The site on this eukaryotic peptidyl-prolyl cis-trans isomerase poses a mixed chemical problem. Aromatic and aliphatic side chains, which tend to avoid water, lie beside basic residues and loop backbone, which need either water or polar partners. The binder, an antibody Fv, has to accommodate both. Every outcome described here is a prediction, drawn from computed models of the target and binder together.

Target sequence: MFGPTATASHVLVKDRARAEALKAEIEADVAGGAPLRAKFARVAEQHSTCPSAKKGGELGAFKPGQMVKEFDAVVFSGEIGAVLGPVDTQFGSHLILVTDREEAKK

Starting design: VH: EVQLLESGGGLVQPGGSLRLSCAASGFSVGTSSMSWVRQAPGKGLEWVSAIFYGFPPPYYADSVKGRFTISRDNSKNTLYLQMNSLRDEDTAVYYCAKLIVKNGHKWFPDWGQGTLVTVSS VL: DIQMTQSPSSLSASVGDRVTITCQASQDIDDDLNWYQQRPGKAPKLLIFEASKLHTGVPSRFSGSGSGTDFTFTISSLQPEDIATYYCQQGYTMSFTFGQGTKLEIK

Co-folded model of the target and the binder:
Amino acid sequence: MFGPTATASHVLVKDRARAEALKAEIEADVAGGAPLRAKFARVAEQHSTCPSAKKGGELGAFKPGQMVKEFDAVVFSGEIGAVLGPVDTQFGSHLILVTDREEAKK
Amino acid sequence: EVQLLESGGGLVQPGGSLRLSCAASGFSVGTSSMSWVRQAPGKGLEWVSAIFYGFPPPYYADSVKGRFTISRDNSKNTLYLQMNSLRDEDTAVYYCAKLIVKNGHKWFPDWGQGTLVTVSS
Amino acid sequence: DIQMTQSPSSLSASVGDRVTITCQASQDIDDDLNWYQQRPGKAPKLLIFEASKLHTGVPSRFSGSGSGTDFTFTISSLQPEDIATYYCQQGYTMSFTFGQGTKLEIK
Repeated sequence: MFGPTATASHVLVKDRARAEALKAEIEADVAGGAPLRAKFARVAEQHSTCPSAKKGGELGAFKPGQMVKEFDAVVFSGEIGAVLGPVDTQFGSHLILVTDREEAKK
Repeated sequence: EVQLLESGGGLVQPGGSLRLSCAASGFSVGTSSMSWVRQAPGKGLEWVSAIFYGFPPPYYADSVKGRFTISRDNSKNTLYLQMNSLRDEDTAVYYCAKLIVKNGHKWFPDWGQGTLVTVSS
Repeated sequence: DIQMTQSPSSLSASVGDRVTITCQASQDIDDDLNWYQQRPGKAPKLLIFEASKLHTGVPSRFSGSGSGTDFTFTISSLQPEDIATYYCQQGYTMSFTFGQGTKLEIK
């Protein structure tokens, strides 16, 4: 039986200050009525340096240990449907949106 | 000392398949980011694919997406490029390169000698 | 994808000349621009990373500058062994692109 899985999107930018500014922008627009997933996807398309930008930041499903530790920790413990981060990795700073998480059978 | 030695190039017909290998020494492929870069005869450098350590899946140039697969065997310290559905425009010298990622910056400090792939009827 | 345009496509210069090559990105890439030298029949060799930092063992006559969209590579005094094609490459995104190359010849 496989362990837990998570489905997430991200926005990857050069540094933490840029990620914090984008998080603030997303949260402000959502507070004003914008749909979170749509706004997050547009920000990824416009700003993310990852190829997933072309798919609104979608990374698909993955298991613990597949991503760097800093990213993994946030995805498997963070609140579904919230803008998580910024998370710093060797690639830059990430905003993360967990859209689904499935627990493994014990 | 970092060394990269490509092999597996050769002559192949359009529609055929070929697997390139890149034997590495002086560092571990399993904990490194790695890339393939190609150069058609008389032309410039074109990035093909990369594995980023700690951030799967691999990434591909649009020109090869769906046809090429980058992979590695950590026990052999070797990077691979499986090339399927080959076309005339895939004719090139294929270079294996070590990819450094640091503080968001990305560059290729170490390259192999290249292996020639010729796709011709 | 980020387009990288080098100028000129080719040039001829005399030994001792100052040589300048430019690279323009289609969008702001901060300082994530690298320069490579490729001598005929050889693999590319990294010269400069992060726009202006010399890679280990690279002679000080090579330099780079710029940020944003416009970058410059300079050889302060051309040597015979500098005959090569030079490429810029953006490292800003995880889908790398190279400039088309600049072929440098001795007059």

Numbering runs sequentially along each chain and follows no antibody scheme. Binder residues carry VH or VL, and residues without a chain label belong to the target. Each variant is compared with the baseline, the best design up to that point.

In the starting model, CDR-H2 places VH F55 among target H10, L59, M67, F71, F91 and H94, while its backbone hydrogen bonds to V68 and Q90. CDR-H3 meets Q90, F91 and K14. Aspartates in CDR-L1 pair with K14 and R18, CDR-L3 runs along T49, C50 and P51, and framework aspartates reach K54.

## Variant 1

With VH F55A/VH K102T/VL D32P, predicted binding is reduced. Alanine in CDR-H2 keeps none of the phenylalanine's contacts with the target's hydrophobic cluster, and proline in CDR-L1 gives up the salt bridge to K14. The Fv also adopts another pose, with VH 102 in CDR-H3 grazing E25 instead of Q90. Losing both a nonpolar and a charged attachment could explain the move, but their shares cannot be separated.

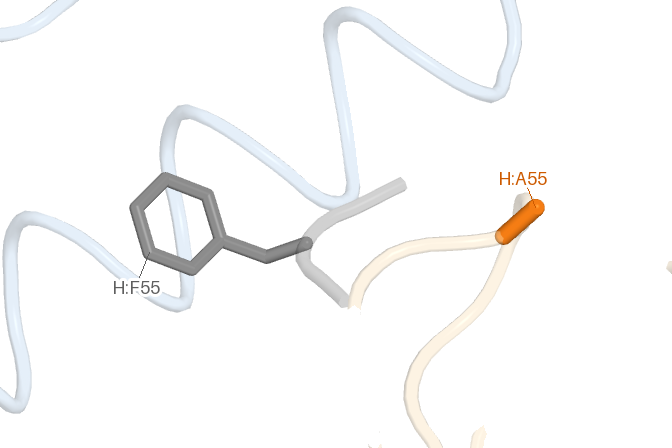
VH F55A with the baseline superposed on the variant's pose, the old side chain gray and the new one orange; target residues are blue in these close-ups, though none is near enough to appear here. The close-ups each come from a single predicted structure, whose polar contacts are dashed; the text follows the consensus of the predictions, so the two can differ.

## Variant 2

The swaps VH G54R/VL D30T/VL Y92K make predicted affinity fall steeply. The arginine keeps the backbone bond to V68, leans against that residue and adds a hydrogen bond to the G65 backbone. Nearby, however, VH Y53 loses Q90 and VH F55 loses L59 and F71. VL T30 offers only a hydrogen bond to K14 in place of salt bridges to K14 and R18, while VL K92 still touches T49. All these swaps make the binder more positive, which probably suits this basic site poorly.

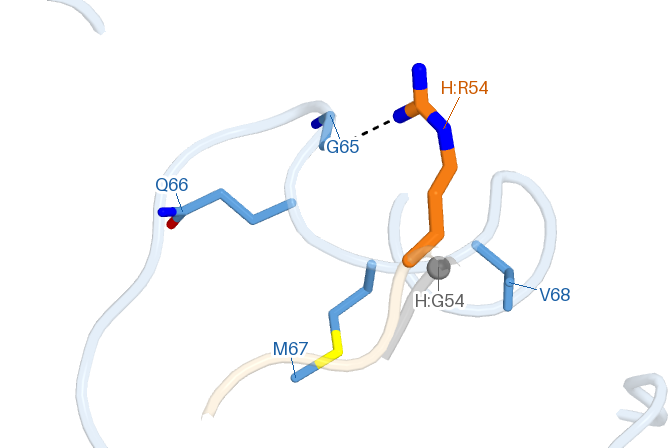
VH G54R with target G65, Q66, M67 and V68.

## Variant 3

VH G54F/VH G104F is strongly disfavored by the calculation. The baseline glycines, in CDR-H2 and CDR-H3, make backbone hydrogen bonds to V68 and Q90 respectively. The variant has no reliable placement, so its contacts cannot be read. A phenyl ring may be too bulky at either close approach.

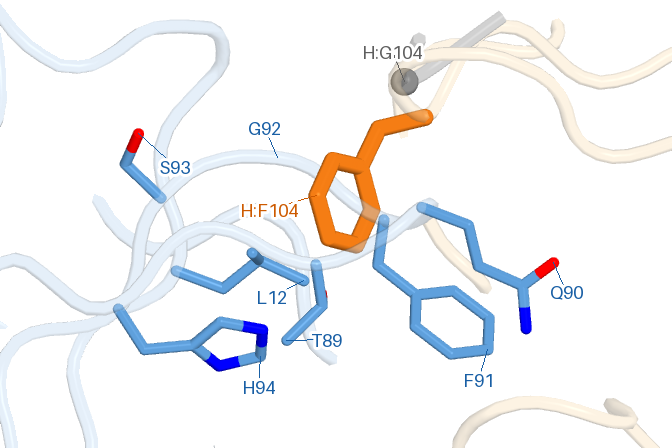
VH G104F superposed on the baseline pose, with target L12, T89, Q90, F91, G92, S93 and H94.

## Variant 4

On its own, VL D32N is expected to reduce affinity. Asparagine has nearly the shape of aspartate but no charge, and it makes no lasting contact with the target. The salt bridge to K14 disappears, as does the one from neighboring VL D31. The negative charge appears to be what matters here.

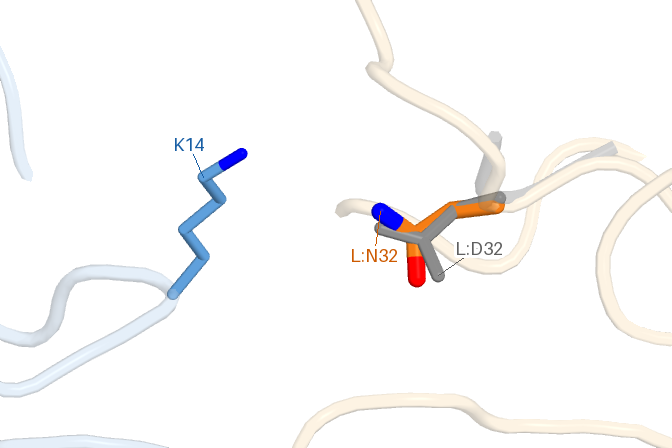
VL D32N with target K14.

## Variant 5

VH Y59W leaves predicted binding essentially unchanged. The larger ring in CDR-H2 keeps the tyrosine's contacts with C50 and P51 and extends to S52. VH F55 trades F71 for C50, and VL D31 loses its salt bridge to K14. Either aromatic ring seems to serve, and the baseline keeps tyrosine.

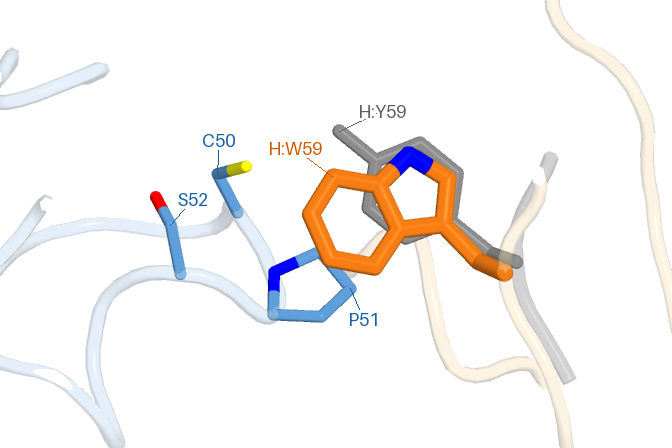
VH Y59W with target C50, P51 and S52.

## Variant 6

Predicted binding is improved by VL S95L. Serine in CDR-L3 only brushes P51, whereas leucine rests against its ring, and covering that nonpolar surface is the likely benefit. VL Y92 also gains contact with K14. The gain comes even though VH F55 loses F71 and H94 and VH Y59 loses C50. This variant becomes the baseline.

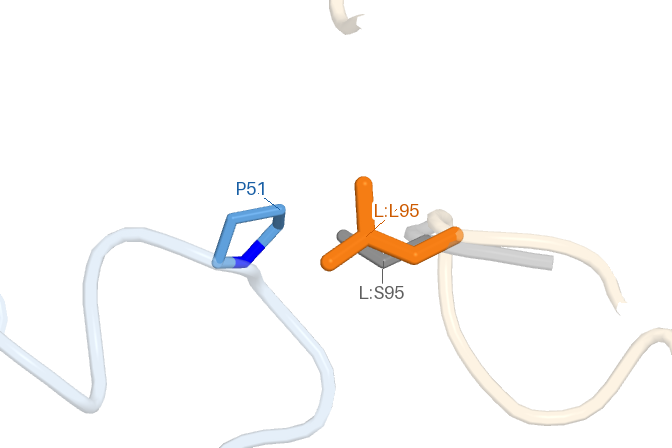
VL S95L with target P51.

## Variant 7

VL D32N, now alongside VL L95, is predicted to be severely damaging. The salt bridge to K14 again goes with nothing in its place, and VL Y92 loses its contact with the same lysine. VH P56 gains M67, which evidently does not compensate. The same isolated swap on two backgrounds makes a good case for the carboxylate.

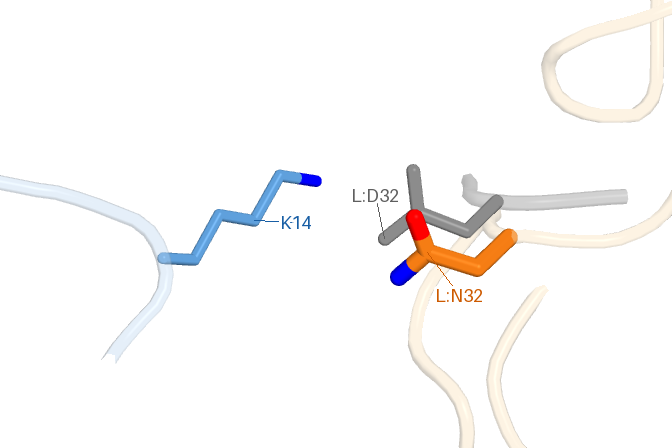
VL D32N beside target K14.

## Variant 8

For VH G54D/VL M94L, predicted affinity falls sharply. In the baseline, VH G54 bonds to the V68 backbone and VL M94 in CDR-L3 lies against C50, P51 and F91. The model cannot place this variant with confidence. Aspartate may crowd the backbone pairing, or branched leucine may fit less well than flexible methionine; neither is tested alone.

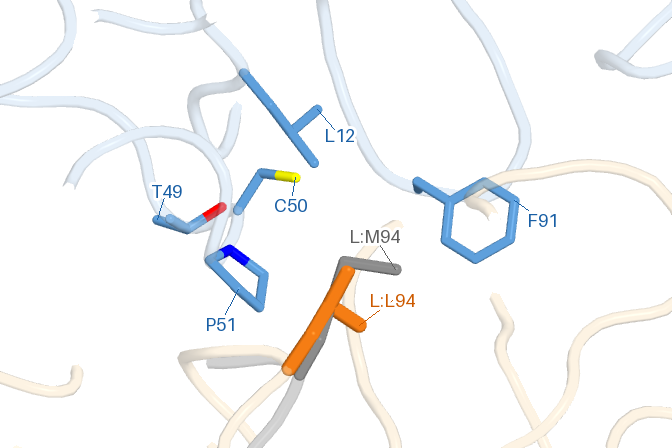
VL M94L with target L12, T49, C50, P51 and F91.

## Variant 9

The calculation heavily disfavors VH F55S/VH Y59S/VH G104N. Small polar side chains replace the ring in the hydrophobic cluster and the ring over P51, while asparagine adds bulk where CDR-H3 bonds to Q90. No dependable pose emerges. Removing so much nonpolar surface is a plausible cause, though the asparagine may contribute.

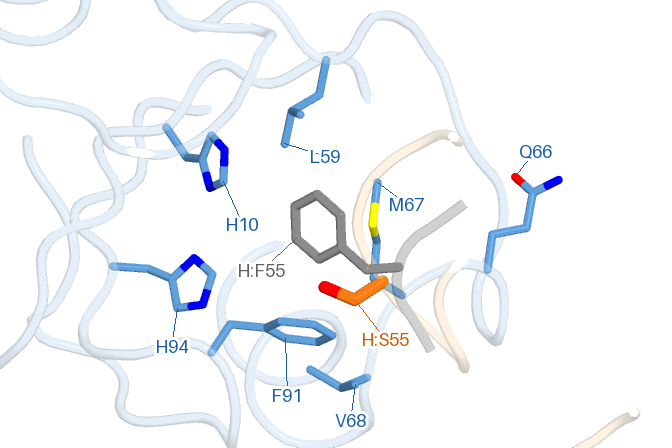
VH F55S with target H10, L59, Q66, M67, V68, F91 and H94.

## Variant 10

VH F55L/VH N103D/VH G104A is expected to enhance affinity. VH A104 keeps the backbone bond to Q90, and now also touches K14 and hydrogen bonds to it through the backbone. VH L55 stays in the cluster, holding H10 and F91 and gaining H94, but giving up C50, L59 and M67. VH D103 loses the asparagine's backbone bond to Q90, and VL M94 loses F91.

The new K14 contacts may help, as may extra negative charge near a basic site, but no swap can take the credit alone. All three enter the baseline.

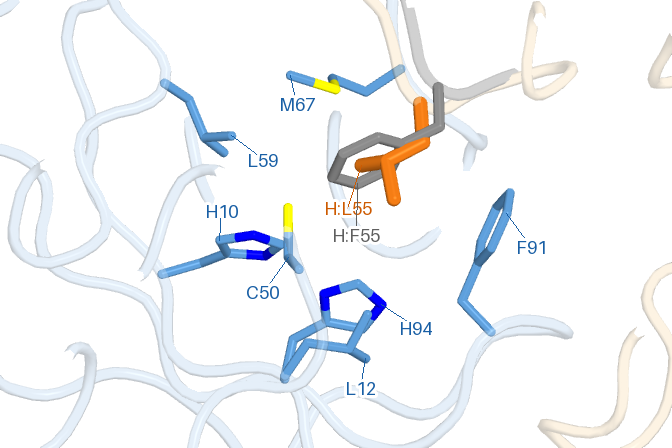
VH F55L with target H10, L12, C50, L59, M67, F91 and H94.

## Variant 11

Predicted binding is greatly reduced with VH P56F/VH Y59L/VL D32N. Phenylalanine in CDR-H2 reaches the same Q66 and M67 as the proline, while leucine at VH 59 keeps P51 but not C50. K14 loses its links to VL 32, VL Y92 and the VH A104 backbone, although it gains a salt bridge from VL D30. Since VL D32N is already unfavorable alone, this variant says little about the other swaps.

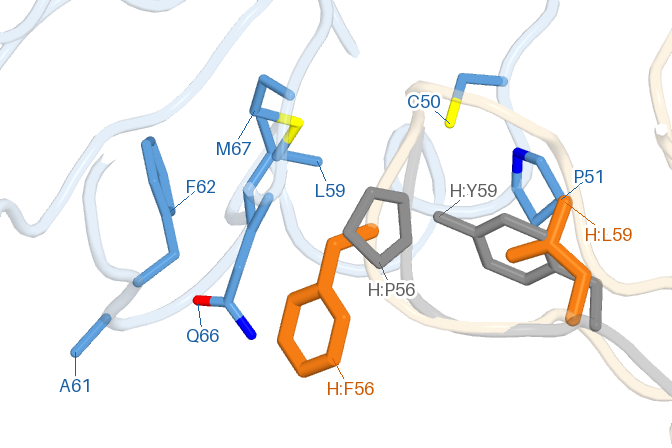
VH P56F and VH Y59L with target C50, P51, L59, A61, F62, Q66 and M67.

## Variant 12

VH V101Q brings a large fall in predicted affinity. Glutamine in CDR-H3 touches Q90 and F91 just as valine does. VH A104 loses its hydrogen bond to K14, while CDR-L3 gains contacts with T49, L12 and F91. These changes do not explain the size of the drop. One possibility is that a longer, polar side chain is costly to bury against F91.

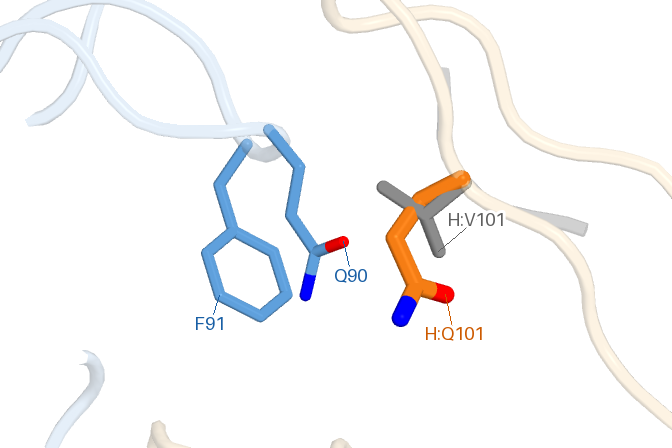
VH V101Q with target Q90 and F91.

## Variant 13

The pair VH L55R/VL D30E is predicted to be highly damaging. The Fv shifts to a different pose, where the arginine has left H10, F91 and H94 to form salt bridges with E20 and E27 and lie against A24. VL E30 keeps R18 and adds K14. The likelier culprit is a positive charge at a position that normally sits in the hydrophobic cluster, though it is not isolated. New salt bridges are no sign of progress in themselves.

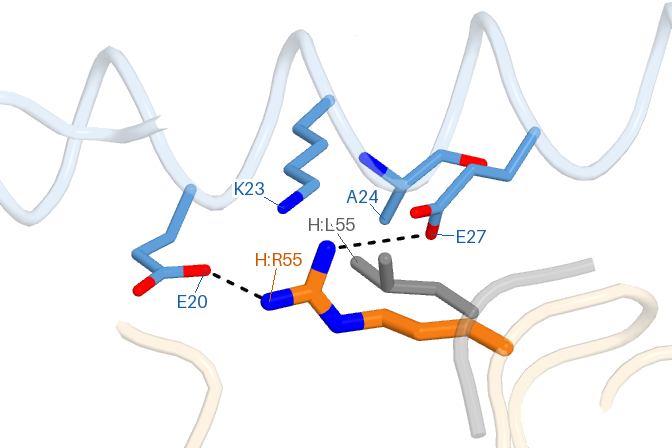
VH L55R with the baseline superposed on the variant's pose, showing target E20, K23, A24 and E27.

## Variant 14

Predicted affinity rises with VH L55W/VL T93Y. Tryptophan retains H10, F91 and H94 and also reaches L59, M67 and F71, spanning the cluster. In CDR-L3, tyrosine settles against T49, which threonine only skims. Salt bridges return from VL D30 and VL D31 to K14 and from VL D1 to K54, while VH A104 loses its hydrogen bond to K14. Fuller coverage by the two rings is a reasonable explanation, and both swaps carry forward together.

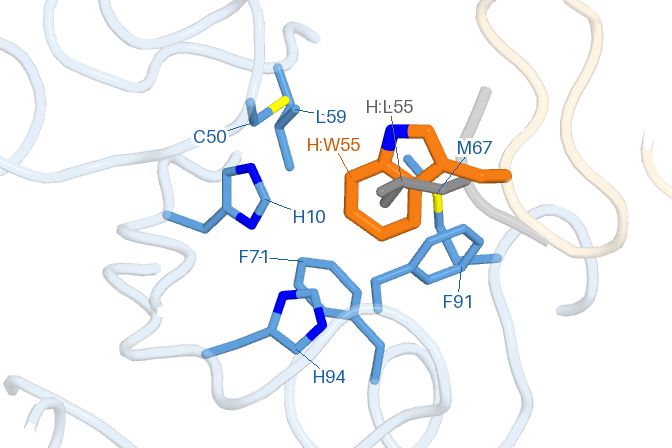
VH L55W with target H10, C50, L59, M67, F71, F91 and H94.

## Variant 15

VH Y59M is strongly disfavored by the calculation. Methionine still touches P51, but the rest of CDR-H2 changes: VH Y53 and VH G54 lose their backbone bonds to Q90 and V68, and VH W55 loses L59, while VH P56 gains F91. Given that tryptophan is tolerated here, a flat, rigid ring may help seat the loop in a way a flexible chain cannot.

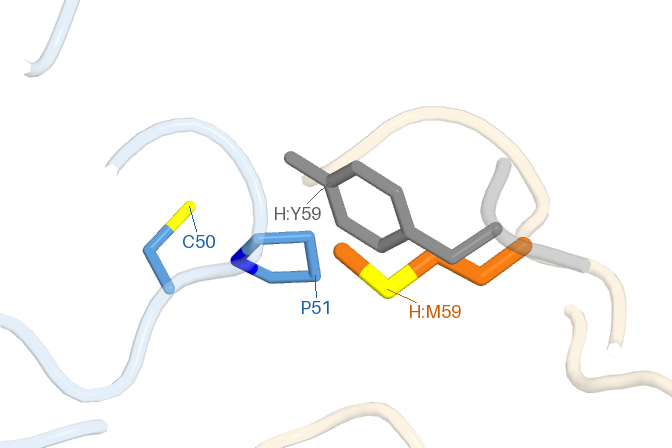
VH Y59M with target C50 and P51.

## Variant 16

With VH Y53G/VL Y93T, predicted binding is reduced. The bond from VH 53 to Q90 goes even though it uses the backbone, suggesting that glycine lets the loop relax. VH G54 also loses V68, and VH W55 loses L59 and F71. The return to VL T93 leaves only a faint contact with T49. Either swap could contribute.

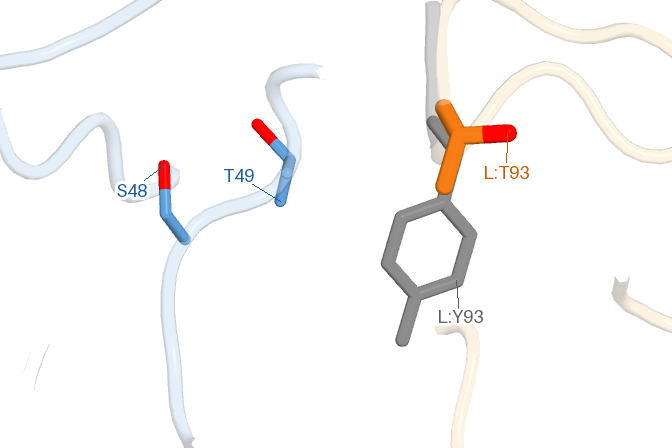
VL Y93T with target S48 and T49.

## Variant 17

VH P57D is predicted to be tolerated, with no clear gain. This CDR-H2 position is marginal to the interface: proline grazes M67 and aspartate grazes L59. The salt bridge from VL D1 to K54 is lost at no evident cost. The baseline retains proline.

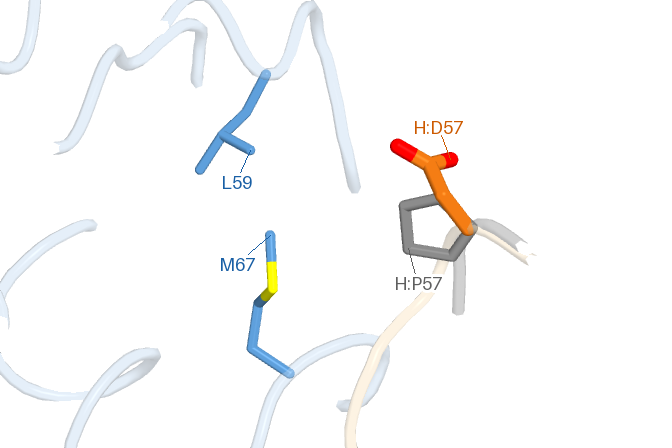
VH P57D with target L59 and M67.

## Variant 18

VH F52S/VL D32Y is expected to reduce affinity. Serine in CDR-H2 scarcely reaches Q90 and F91, whereas phenylalanine lies against F91. VL Y32 touches K14 but cannot form the salt bridge. CDR-H2 again loses its backbone bonds to Q90 and V68, and VH W55 trades L59 for L12. The charge loss fits the other swaps at VL 32, but the missing ring may matter too.

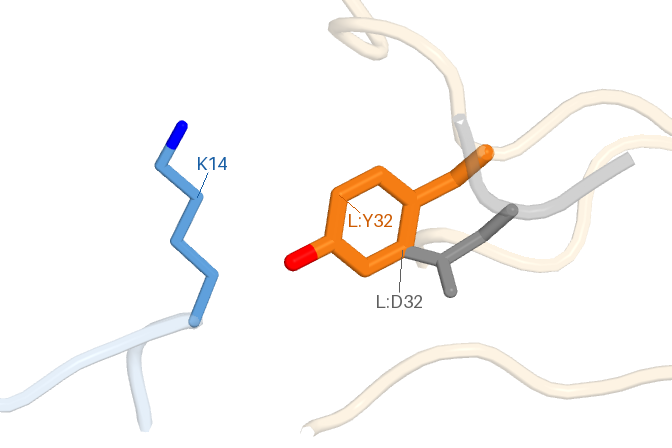
VL D32Y with target K14.

## The resulting design

The best design is variant 14, which differs from the start by VH F55W/VH N103D/VH G104A/VL T93Y/VL S95L. Its predicted binding is greatly improved over the starting design, and its interface is modeled with confidence.

Final design: VH: EVQLLESGGGLVQPGGSLRLSCAASGFSVGTSSMSWVRQAPGKGLEWVSAIFYGWPPPYYADSVKGRFTISRDNSKNTLYLQMNSLRDEDTAVYYCAKLIVKDAHKWFPDWGQGTLVTVSS VL: DIQMTQSPSSLSASVGDRVTITCQASQDIDDDLNWYQQRPGKAPKLLIFEASKLHTGVPSRFSGSGSGTDFTFTISSLQPEDIATYYCQQGYYMLFTFGQGTKLEIK

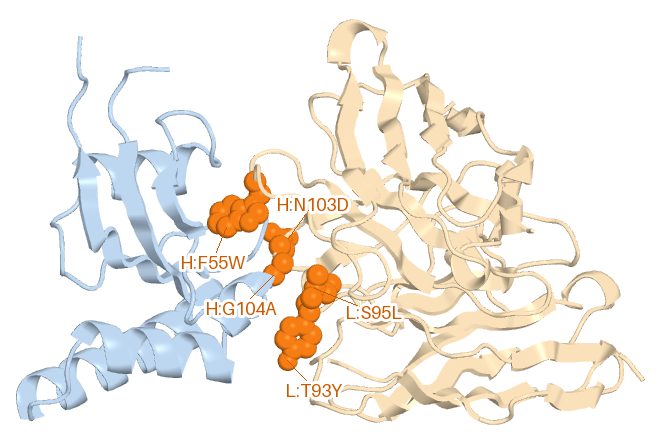
The whole final complex, with the target pale blue, the binder pale orange and the side chains that differ from the start as orange spheres.

## What the predictions favor

The predictions favor a large hydrophobic side chain at VH 55, in the cluster of H10, L59, M67, F71, F91 and H94. Tryptophan is in the best design, and phenylalanine and leucine also occupy the site. Variants with alanine, serine or arginine there are disfavored, always alongside other swaps.

Around K14 and R18, the calculation favors the aspartates at VL 30 to 32, with the firmest evidence for VL D32. Along T49 to P51, it favors leucine at VL 95 and an aromatic ring at VH 59, with less direct support for VL Y93 and VL M94. Against F91, it prefers valine to glutamine at VH 101, and the best design keeps VH F52.

The backbone contacts with V68 and Q90 appear to need small residues: glycine at VH 54 and alanine or glycine at VH 104, though neither position is varied alone. VH 57 is more forgiving. The changes to avoid, on these predictions, are neutralizing VL D32, adding positive charge, putting polar side chains against the hydrophobic surface, and crowding or loosening the loops that bond to the target through their backbone.